The target is an ANR family transcriptional regulator from Pasteurellaceae: MNDELAAISASYAQHNRYQHYAEKAVEAERKGNYKEAQDHWEVAKLSAKKTANRDWAEQRAEFCKRMHNKPF

The starting binder is an antibody Fv: VH: QVQLVQSGAEVKKPGASVKVSCKASGYNFTKSLINWVRQAPGQGLEWMGEINSLSDTAYYDEKFQGRVTMTRDTSISTAYMELSRLRSDDTAVYYCARVPLGDTISLDYWGQGTTVTVSS VL: DIQMTQSPSFLSASVGDRVTITCRASQSIEINLAWYQQKPEKAPKRLIYKASNLQSGVPSRFSGSGSGTEFTLTISSLQPEDFATYYCQQDYKDSGTFGQGTKLEIK

Folding the sequences together gives this model.
């Protein structure tokens, strides 16, 4: 209940661009949609200005790429 | 070659909505973002927002939140921008433009523009 | 939000002149700056991205430089087709903000 109310309140304030795409990427990963997740991480990477965030987005994009291309 | 072709000019009354289309060709539509930028008569360029071509995920400038909806139809490689509750200061040329995936999020190819006139 | 301020807003020059247009950001954008050329009743065309990278098909008389908060677009020898309005855009943060434009006219 409290978490849902906090999420509703946060949704009125659109996140910064990095955070917006990173959150969409995490959501897509959670659903197993690794092609979509990779796409969102690539956009997040372009929006990331702190080194840690850029490196993280790059690593997640590569992870999602491997998961999408898995033979099985 | 990359090409973005927009729908034709629109004349609207205050309070109405407008939906502009942007058809892409010459590249993989699902590997890009489409940005929307407008330009009022005699004015500069104003960024409105973007739509992710693969996932229908949009990101808007705060000025337009609540009035703008950006969508796409991947089956026809087309992006859309709908602006509601129009007022006279929404009179502008509306451009779509491509963000190529790579080192930059700037706009490498632009549509020809769609003139939207809002008058009483 | 990051404000982008161009100077001058208006510039009069002759064919063959060297022209410099400046763009200043209200905070550091590193090298995340693009330059666009717009002719009357036409869509903008990207000239430069990442501050200094020339778009394919753009004449080499155009160049960009700068980092942080100060950026320049230079046209080394102005040609008749270069009379246009020029915009900078930061693509560093959030809503990619444009400068107000510099109108370059023939003297």
């Amino acid at each position: 209940m409290n978490d849902e109310l906090a999420a509703i309140s946060a949704s009125y304030a659109q996140h910064n661009r990095y955070q917006h795409y990173a959150e969409k990427a995490v959501e897509a990963e959670r659903k197993g949609n690794y092609k979509e997740a990779q796409d969102h991480w690539e956009v997040a990477k372009l929006s990331a200005k702190k080194t840690a965030n850029r490196d993280w987005a790059e690593q997640r994009a590569e992870f999602c790429k491997r998961m999408h291309n898995k033979p099985f | 070659q990359v090409q973005l072709v927009q729908s034709g000019a629109e004349v609207k009354k205050p309070g109405a909505s407008v939906k502009v289309s942007c058809k892409a060709s010459g590249y993989n539509f699902t590997k890009s973002l489409i940005n929307w930028v407008r330009q009022a008569p005699g004015q500069g360029l104003e960024w409105m927002g973007e739509i992710n071509s693969l996932s229908d995920t949009a990101y808007y400038d705060e000025k337009f939140q609540g009035r703008v909806t950006m969508t796409r139809d991947t089956s026809i490689s087309t992006a859309y921008m709908e602006l509601s509750r129009l007022r006279s200061d929404d009179t502008a040329v509306y451009y779509c433009a491509r963000v190529p995936l790579g080192d930059t999020i700037s706009l490498d190819y632009w549509g020809q523009g769609t003139t939207v006139t809002v008058s009483s | 939000d990051i404000q982008m301020t161009q100077s001058p807003s208006f510039l009069s020059a002759s064919v063959g002149d060297r022209v410099t247009i400046t763009c200043r950001a209200s905070q550091s954008i590193e090298i995340n700056l693009a330059w666009y050329q717009q002719k009357p009743e036409k869509a903008p065309k990207r000239l430069i991205y990442k501050a200094s990278n020339l778009q394919s098909g753009v004449p080499s008389r155009f160049s960009g430089s700068g980092s942080g908060t100060e950026f320049t677009l230079t046209i080394s020898s102005l040609q008749p087709e270069d009379f246009a309005t020029y915009y900078c855009q930061q693509d560093y943060k959030d809503s990619g903000t444009f400068g107000q434009g510099t109108k370059l006219e023939i003297k």

The site comprises the target's helical residues R17, H20, Y21, K24, K35, E36, D39, H40, V43, K45, L46, S47 and R54, along with H15, N16 and K49 in loops. Binder residues carry H: for the heavy chain or L: for the light chain and are numbered sequentially along each. Target residues have no prefix, so H20 is a target histidine.

Nothing here is measured in a lab: structures and outcomes alike are computed predictions. Each step makes one substitution in the template, the best design so far. The starting design cannot be placed reliably on the target, so its contacts are unknown.

## Step 1: L:G96K

L:G96K puts a long, positive side chain on a CDR-L3 glycine. Would this variant be expected to lose grip on the target?

Result: No, its predicted grip stays about the same. Its placement is still uncertain, leaving no contacts to interpret, and the template is unchanged.

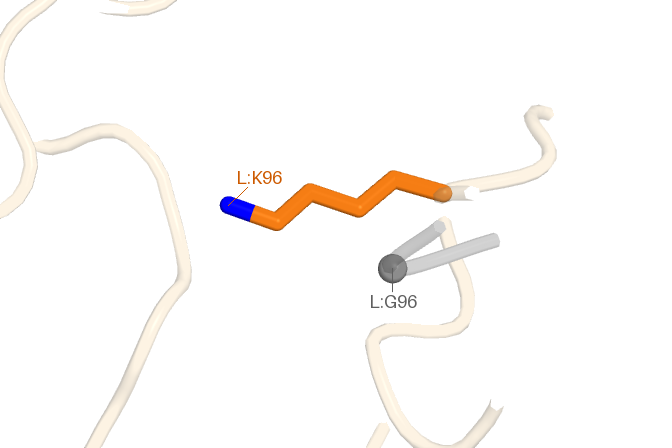
L:G96K, with the old side chain gray and the new one orange; target residues, blue in other close-ups, are too distant to be drawn. Dashes in these pictures mark polar contacts in a single prediction; a bond that most other predictions lack is treated as absent in the text.

## Step 2: H:S55N

H:S55N trades a small hydroxyl in CDR-H2 for a larger amide. What is the consequence for binding?

Result: Reduced binding is predicted, so serine stays. The position may have little room to spare, but neither design is placed well enough to show this.

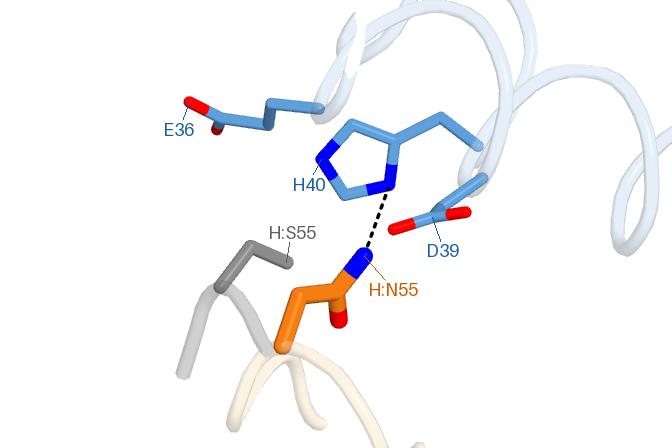
H:S55N beside target E36, D39 and H40.

## Step 3: L:Y92F

L:Y92F removes the hydroxyl from an aromatic ring in CDR-L3. Does the variant bind more tightly or more loosely than the template in the model?

Result: Neither; it is predicted to bind about as well, and tyrosine is kept. The hydroxyl seems to matter little in this template, though the binding geometry remains unresolved.

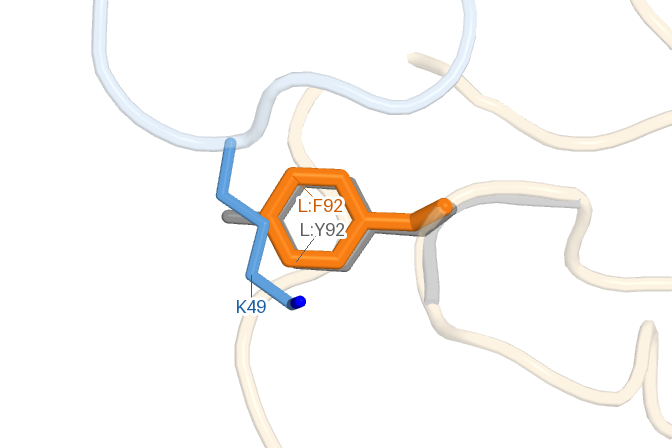
L:Y92F beside target K49.

## Step 4: H:Y59N

H:Y59N replaces a CDR-H2 aromatic ring with a short polar group. How does predicted affinity change?

Result: Predicted affinity falls, and the template stands. No dependable contacts explain the drop, but the ring may supply a packing surface that asparagine lacks.

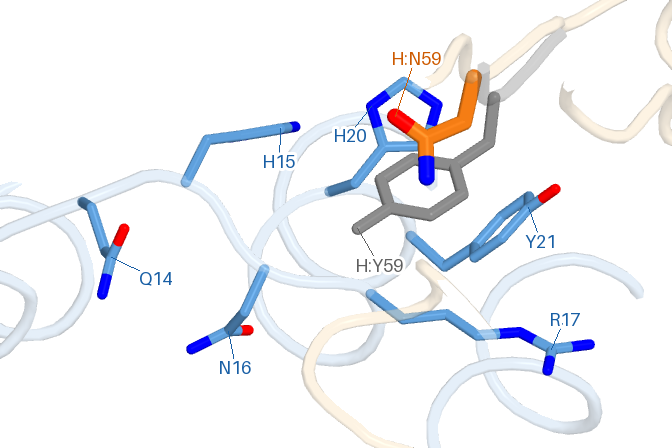
H:Y59N among target Q14, H15, N16, R17, H20 and Y21.

## Step 5: L:K93G

L:K93G strips a long, positive side chain from CDR-L3. Is the variant predicted to be a worse binder than the template?

Result: No, it binds better in the model and becomes the template. The complex now has a well-defined arrangement, with L:G93 just grazing K49. Removing lysine may relieve crowding and charge repulsion there, while glycine may let the loop bend more freely.

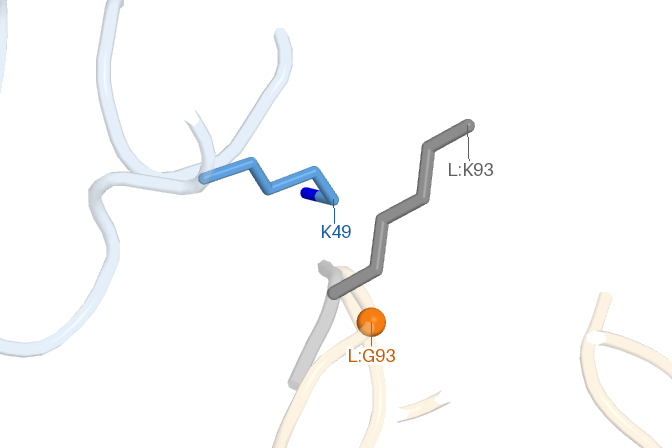
L:K93G beside target K49.

## Step 6: H:I105L

H:I105 in CDR-H3 rests against R17 and L46. H:I105L keeps its size and hydrophobicity but moves the branch away from the backbone. Would the modelled grip loosen?

Result: No, it is predicted to tighten, and the substitution is carried forward. H:L105 touches only L46, while the backbone of L:G93 gains a hydrogen bond to R17. Leucine's shape may let R17 settle against the light chain, which would put the benefit outside the substituted residue's own contacts.

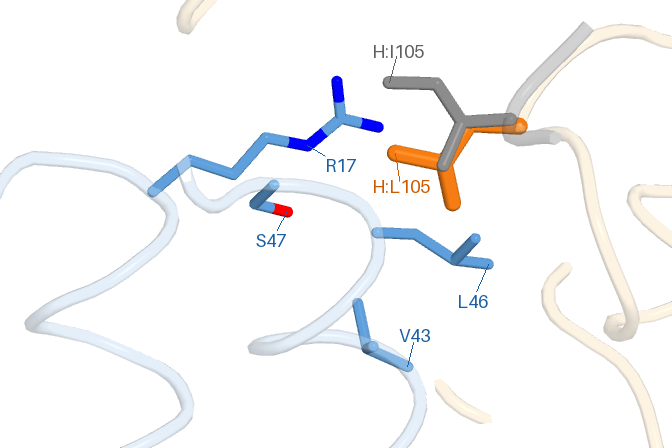
H:I105L with target R17, V43, L46 and S47.

## Step 7: L:G93Y

L:G93Y adds a large ring to the CDR-L3 glycine whose backbone bonds to R17. What does this mean for binding?

Result: Greatly reduced binding is predicted, so glycine stays. Tyrosine lies against K49, but the backbone bond to R17 is gone. Since both lysine and tyrosine rank below glycine, the loop probably needs flexibility or clearance here.

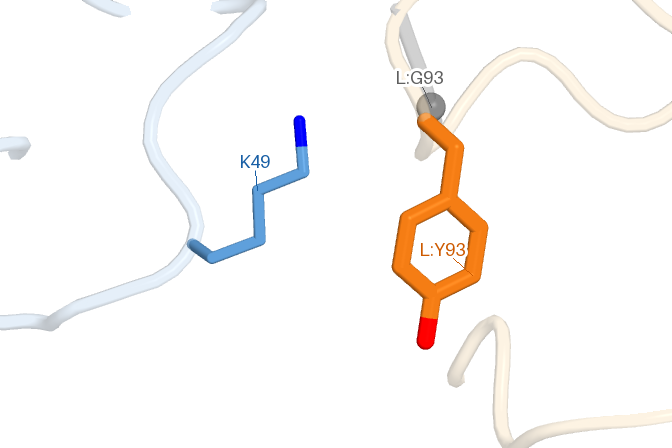
L:G93Y beside target K49.

## Step 8: H:T57W

H:T57 in CDR-H2 nestles among H20, Y21, K24 and H40 and hydrogen-bonds to H40. With the bulky indole of H:T57W, is predicted binding tighter or looser?

Result: Far looser than the template in the model, so threonine is kept. Tryptophan hydrogen-bonds to H20 and leans on H20 and K24, but leaves Y21 and H40. H:L54 loses K35 and D39, and H:A58 loses its backbone bond to H20. A new salt bridge from H:K31 to D39 does not compensate, nor does new packing of H:N52 against H40 and H:L101 against D39. The ring seems to push the loop out of its fit.

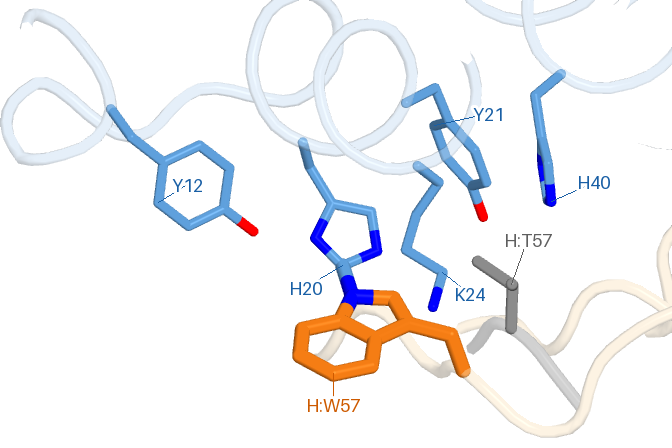
H:T57W among target Y12, H20, Y21, K24 and H40.

## Step 9: H:L105D

H:L105D puts a short, negative side chain where the CDR-H3 leucine meets L46. What happens to predicted affinity?

Result: Predicted affinity falls sharply, and leucine stays. The binder can no longer be placed with confidence. A likely cause is the cost of taking a carboxylate out of water and setting it against a hydrophobic residue.

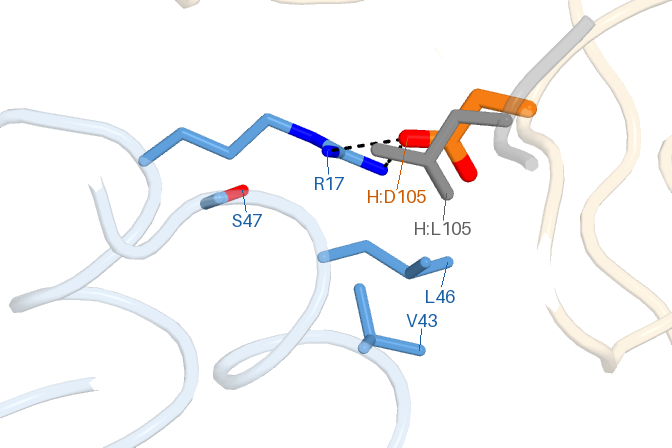
H:L105D with target R17, V43, L46 and S47.

## Step 10: L:D94Y

L:D94 in CDR-L3 touches N16 and R17, hydrogen-bonds to the R17 backbone and forms a salt bridge with K49. L:D94Y makes it neutral and aromatic. Is this a worse binder in the model?

Result: Yes, it is predicted to bind far worse, and aspartate is retained. The variant has no dependable binding geometry. A small acid probably suits the positive surroundings of R17 and K49, whereas tyrosine adds bulk and cannot form the salt bridge.

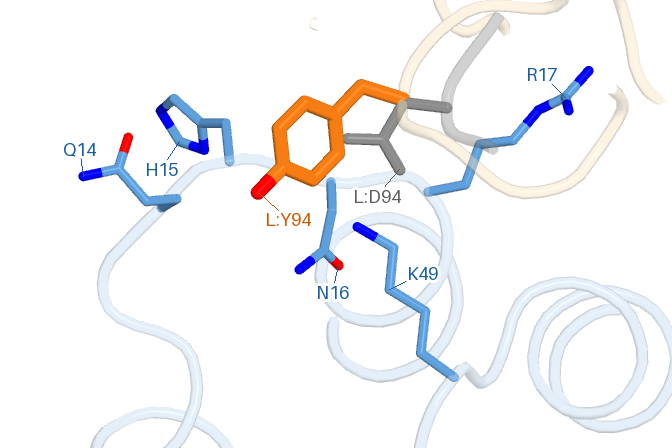
L:D94Y among target Q14, H15, N16, R17 and K49.

## Step 11: H:T57M

H:T57M places a flexible, nonpolar chain where threonine bonds to H40 and also touches H20, Y21 and K24. Would the variant be expected to lose grip?

Result: Yes, its predicted grip loosens, and the template is unchanged. Methionine touches the same residues but lacks the hydrogen bond to H40. That loss probably explains the drop, which occurs even though H:K31 no longer sits near the like-charged K35.

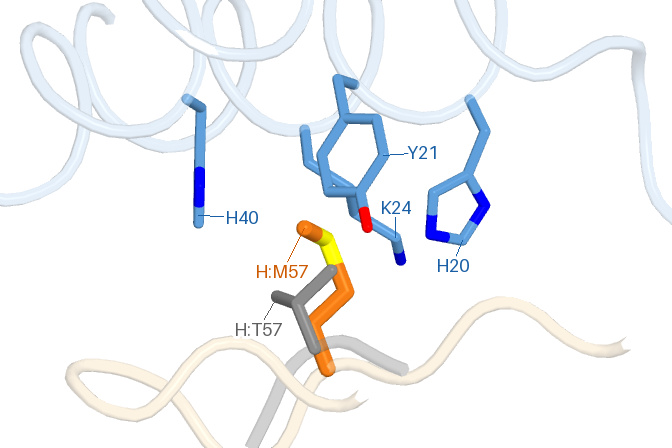
H:T57M with target H20, Y21, K24 and H40.

## Step 12: H:L105F

H:L105F enlarges the hydrophobic CDR-H3 side chain that rests on L46. How is binding affected?

Result: Predicted binding is essentially unaltered, so leucine remains. Phenylalanine reaches R17, V43, L46 and S47, but the salt bridges from L:E30 to R54 and from L:D94 to K49 disappear. The broader packing and the lost charge pairs may roughly cancel.

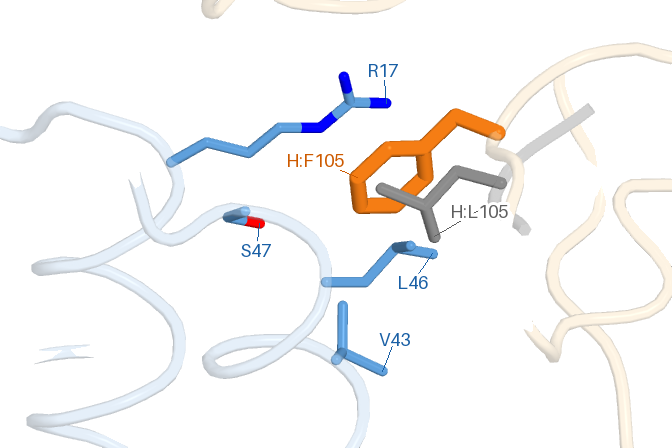
H:L105F with target R17, V43, L46 and S47.

## Step 13: L:N53T

L:N53 in CDR-L2 makes no consistent contact with the target. Does L:N53T, which exchanges small polar residues, tighten or loosen modelled binding?

Result: Neither; the variant is expected to bind about as well, and the template stands. Threonine has no lasting contact either, which probably explains the indifference.

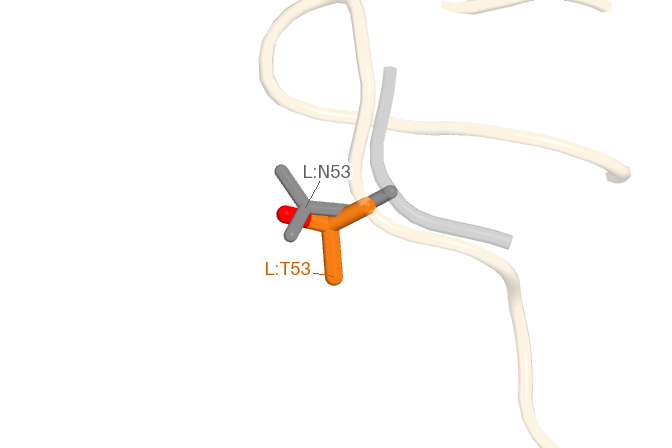
L:N53T, with no target residue near enough to be drawn.

## Step 14: H:Y59D

In the current template, H:Y59 in CDR-H2 lies across N16, R17, H20 and Y21 and hydrogen-bonds to the backbones of H15 and R17. How does predicted affinity respond to the short acid of H:Y59D?

Result: Predicted affinity falls steeply, and tyrosine stays. The model no longer settles on a placement. Asparagine also ranked below tyrosine, suggesting that the ring's surface and reach matter more than a possible charge pair with R17.

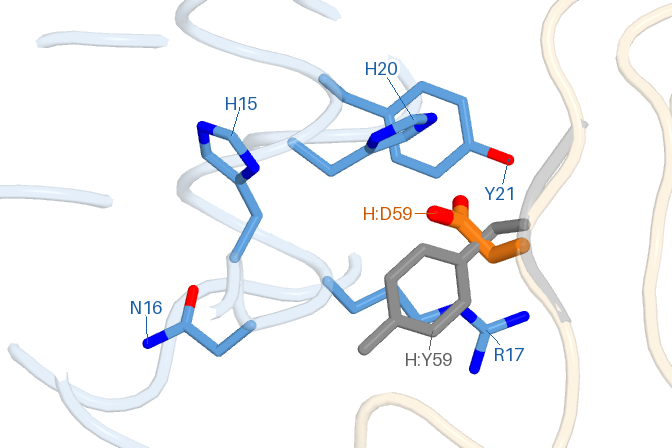
H:Y59D, laid onto the template's pose, with target H15, N16, R17, H20 and Y21.

## Step 15: H:N52L

H:N52 in CDR-H2 only brushes D39, H40 and V43. H:N52L swaps its amide for a hydrophobic group of similar size. Is the variant a worse predicted binder?

Result: No, it is predicted to bind far better and becomes the template. Leucine fits against Y21, D39, H40 and V43. H:L101 gains contact with D39, while H:L54 leaves D39 and H:T57 leaves K24. Leucine probably fills a partly nonpolar patch where the amide was shielded from water with little in return.

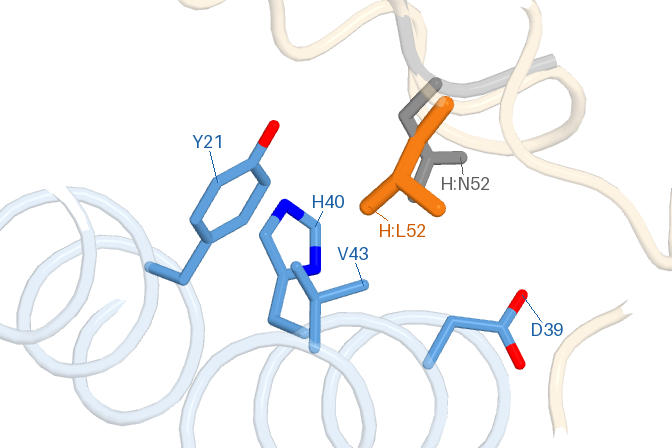
H:N52L among target Y21, D39, H40 and V43.

## Step 16: H:K31R

H:K31 in CDR-H1 sits close to the similarly positive K35. H:K31R keeps the charge but spreads it over a broader group. What follows for binding?

Result: Computed binding is about the same, so lysine is kept. Arginine forms salt bridges with D39 and E42, so the contacts alone do not explain the outcome. If exposed, such pairs may barely repay the water they displace.

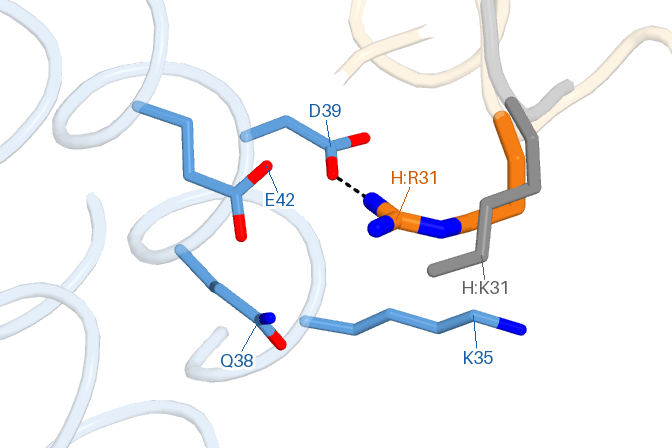
H:K31R with target K35, Q38, D39 and E42.

## Step 17: H:T57Y

H:T57 now touches H20, Y21 and H40 and still hydrogen-bonds to H40. H:T57Y offers a hydroxyl at the far end of a ring. Is modelled binding tighter or looser than the template's?

Result: Looser, by prediction, and threonine stays. Tyrosine touches only K24, H:A58 loses its backbone bond to H20, and L:D94 no longer packs against R17. Tryptophan, methionine and tyrosine all forfeit the H40 bond, suggesting that this position needs a hydroxyl on a short side chain.

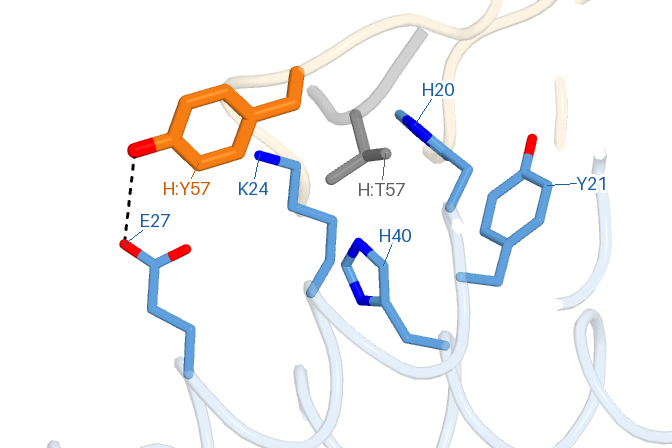
H:T57Y among target H20, Y21, K24, E27 and H40.

## The best design and what the target favors

The overall best design carries L:K93G, H:I105L and H:N52L and ranks far above the start, with a confidently predicted interface: VH: QVQLVQSGAEVKKPGASVKVSCKASGYNFTKSLINWVRQAPGQGLEWMGEILSLSDTAYYDEKFQGRVTMTRDTSISTAYMELSRLRSDDTAVYYCARVPLGDTLSLDYWGQGTTVTVSS VL: DIQMTQSPSFLSASVGDRVTITCRASQSIEINLAWYQQKPEKAPKRLIYKASNLQSGVPSRFSGSGSGTEFTLTISSLQPEDFATYYCQQDYGDSGTFGQGTKLEIK

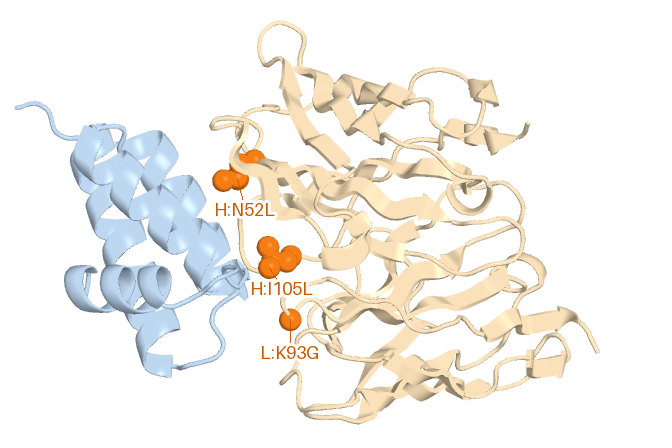
The whole final complex, with the target pale blue, the binder pale orange and the side chains that differ from the start as orange spheres.

The predictions favor an interface centred on CDR-H2. It takes a hydrophobic leucine at H:52 against Y21, D39, H40 and V43, a compact threonine at H:57 bonding to H40, and a tyrosine at H:59 spanning N16, R17, H20 and Y21. The small H:S55 also bonds to H40. H:E50 pairs with R17 and bonds to Y21, though no step tests it.

In CDR-H3, they favor a hydrophobic residue at H:105 against L46, with leucine ahead of isoleucine and about level with phenylalanine. In CDR-L3, they favor glycine at L:93 for its backbone bond to R17 and aspartate at L:94 for its salt bridge with K49.

They disfavor larger side chains at H:55, H:57 and L:93, short polar residues at H:59, an acid at H:105 and an aromatic replacement for L:D94. The substitutions tried at H:31, L:53, L:92 and L:96 make little predicted difference, though the latter two are tested only in the uncertainly placed starting design. Added contacts do not by themselves improve predicted binding, especially when existing hydrogen bonds or salt bridges are lost in exchange.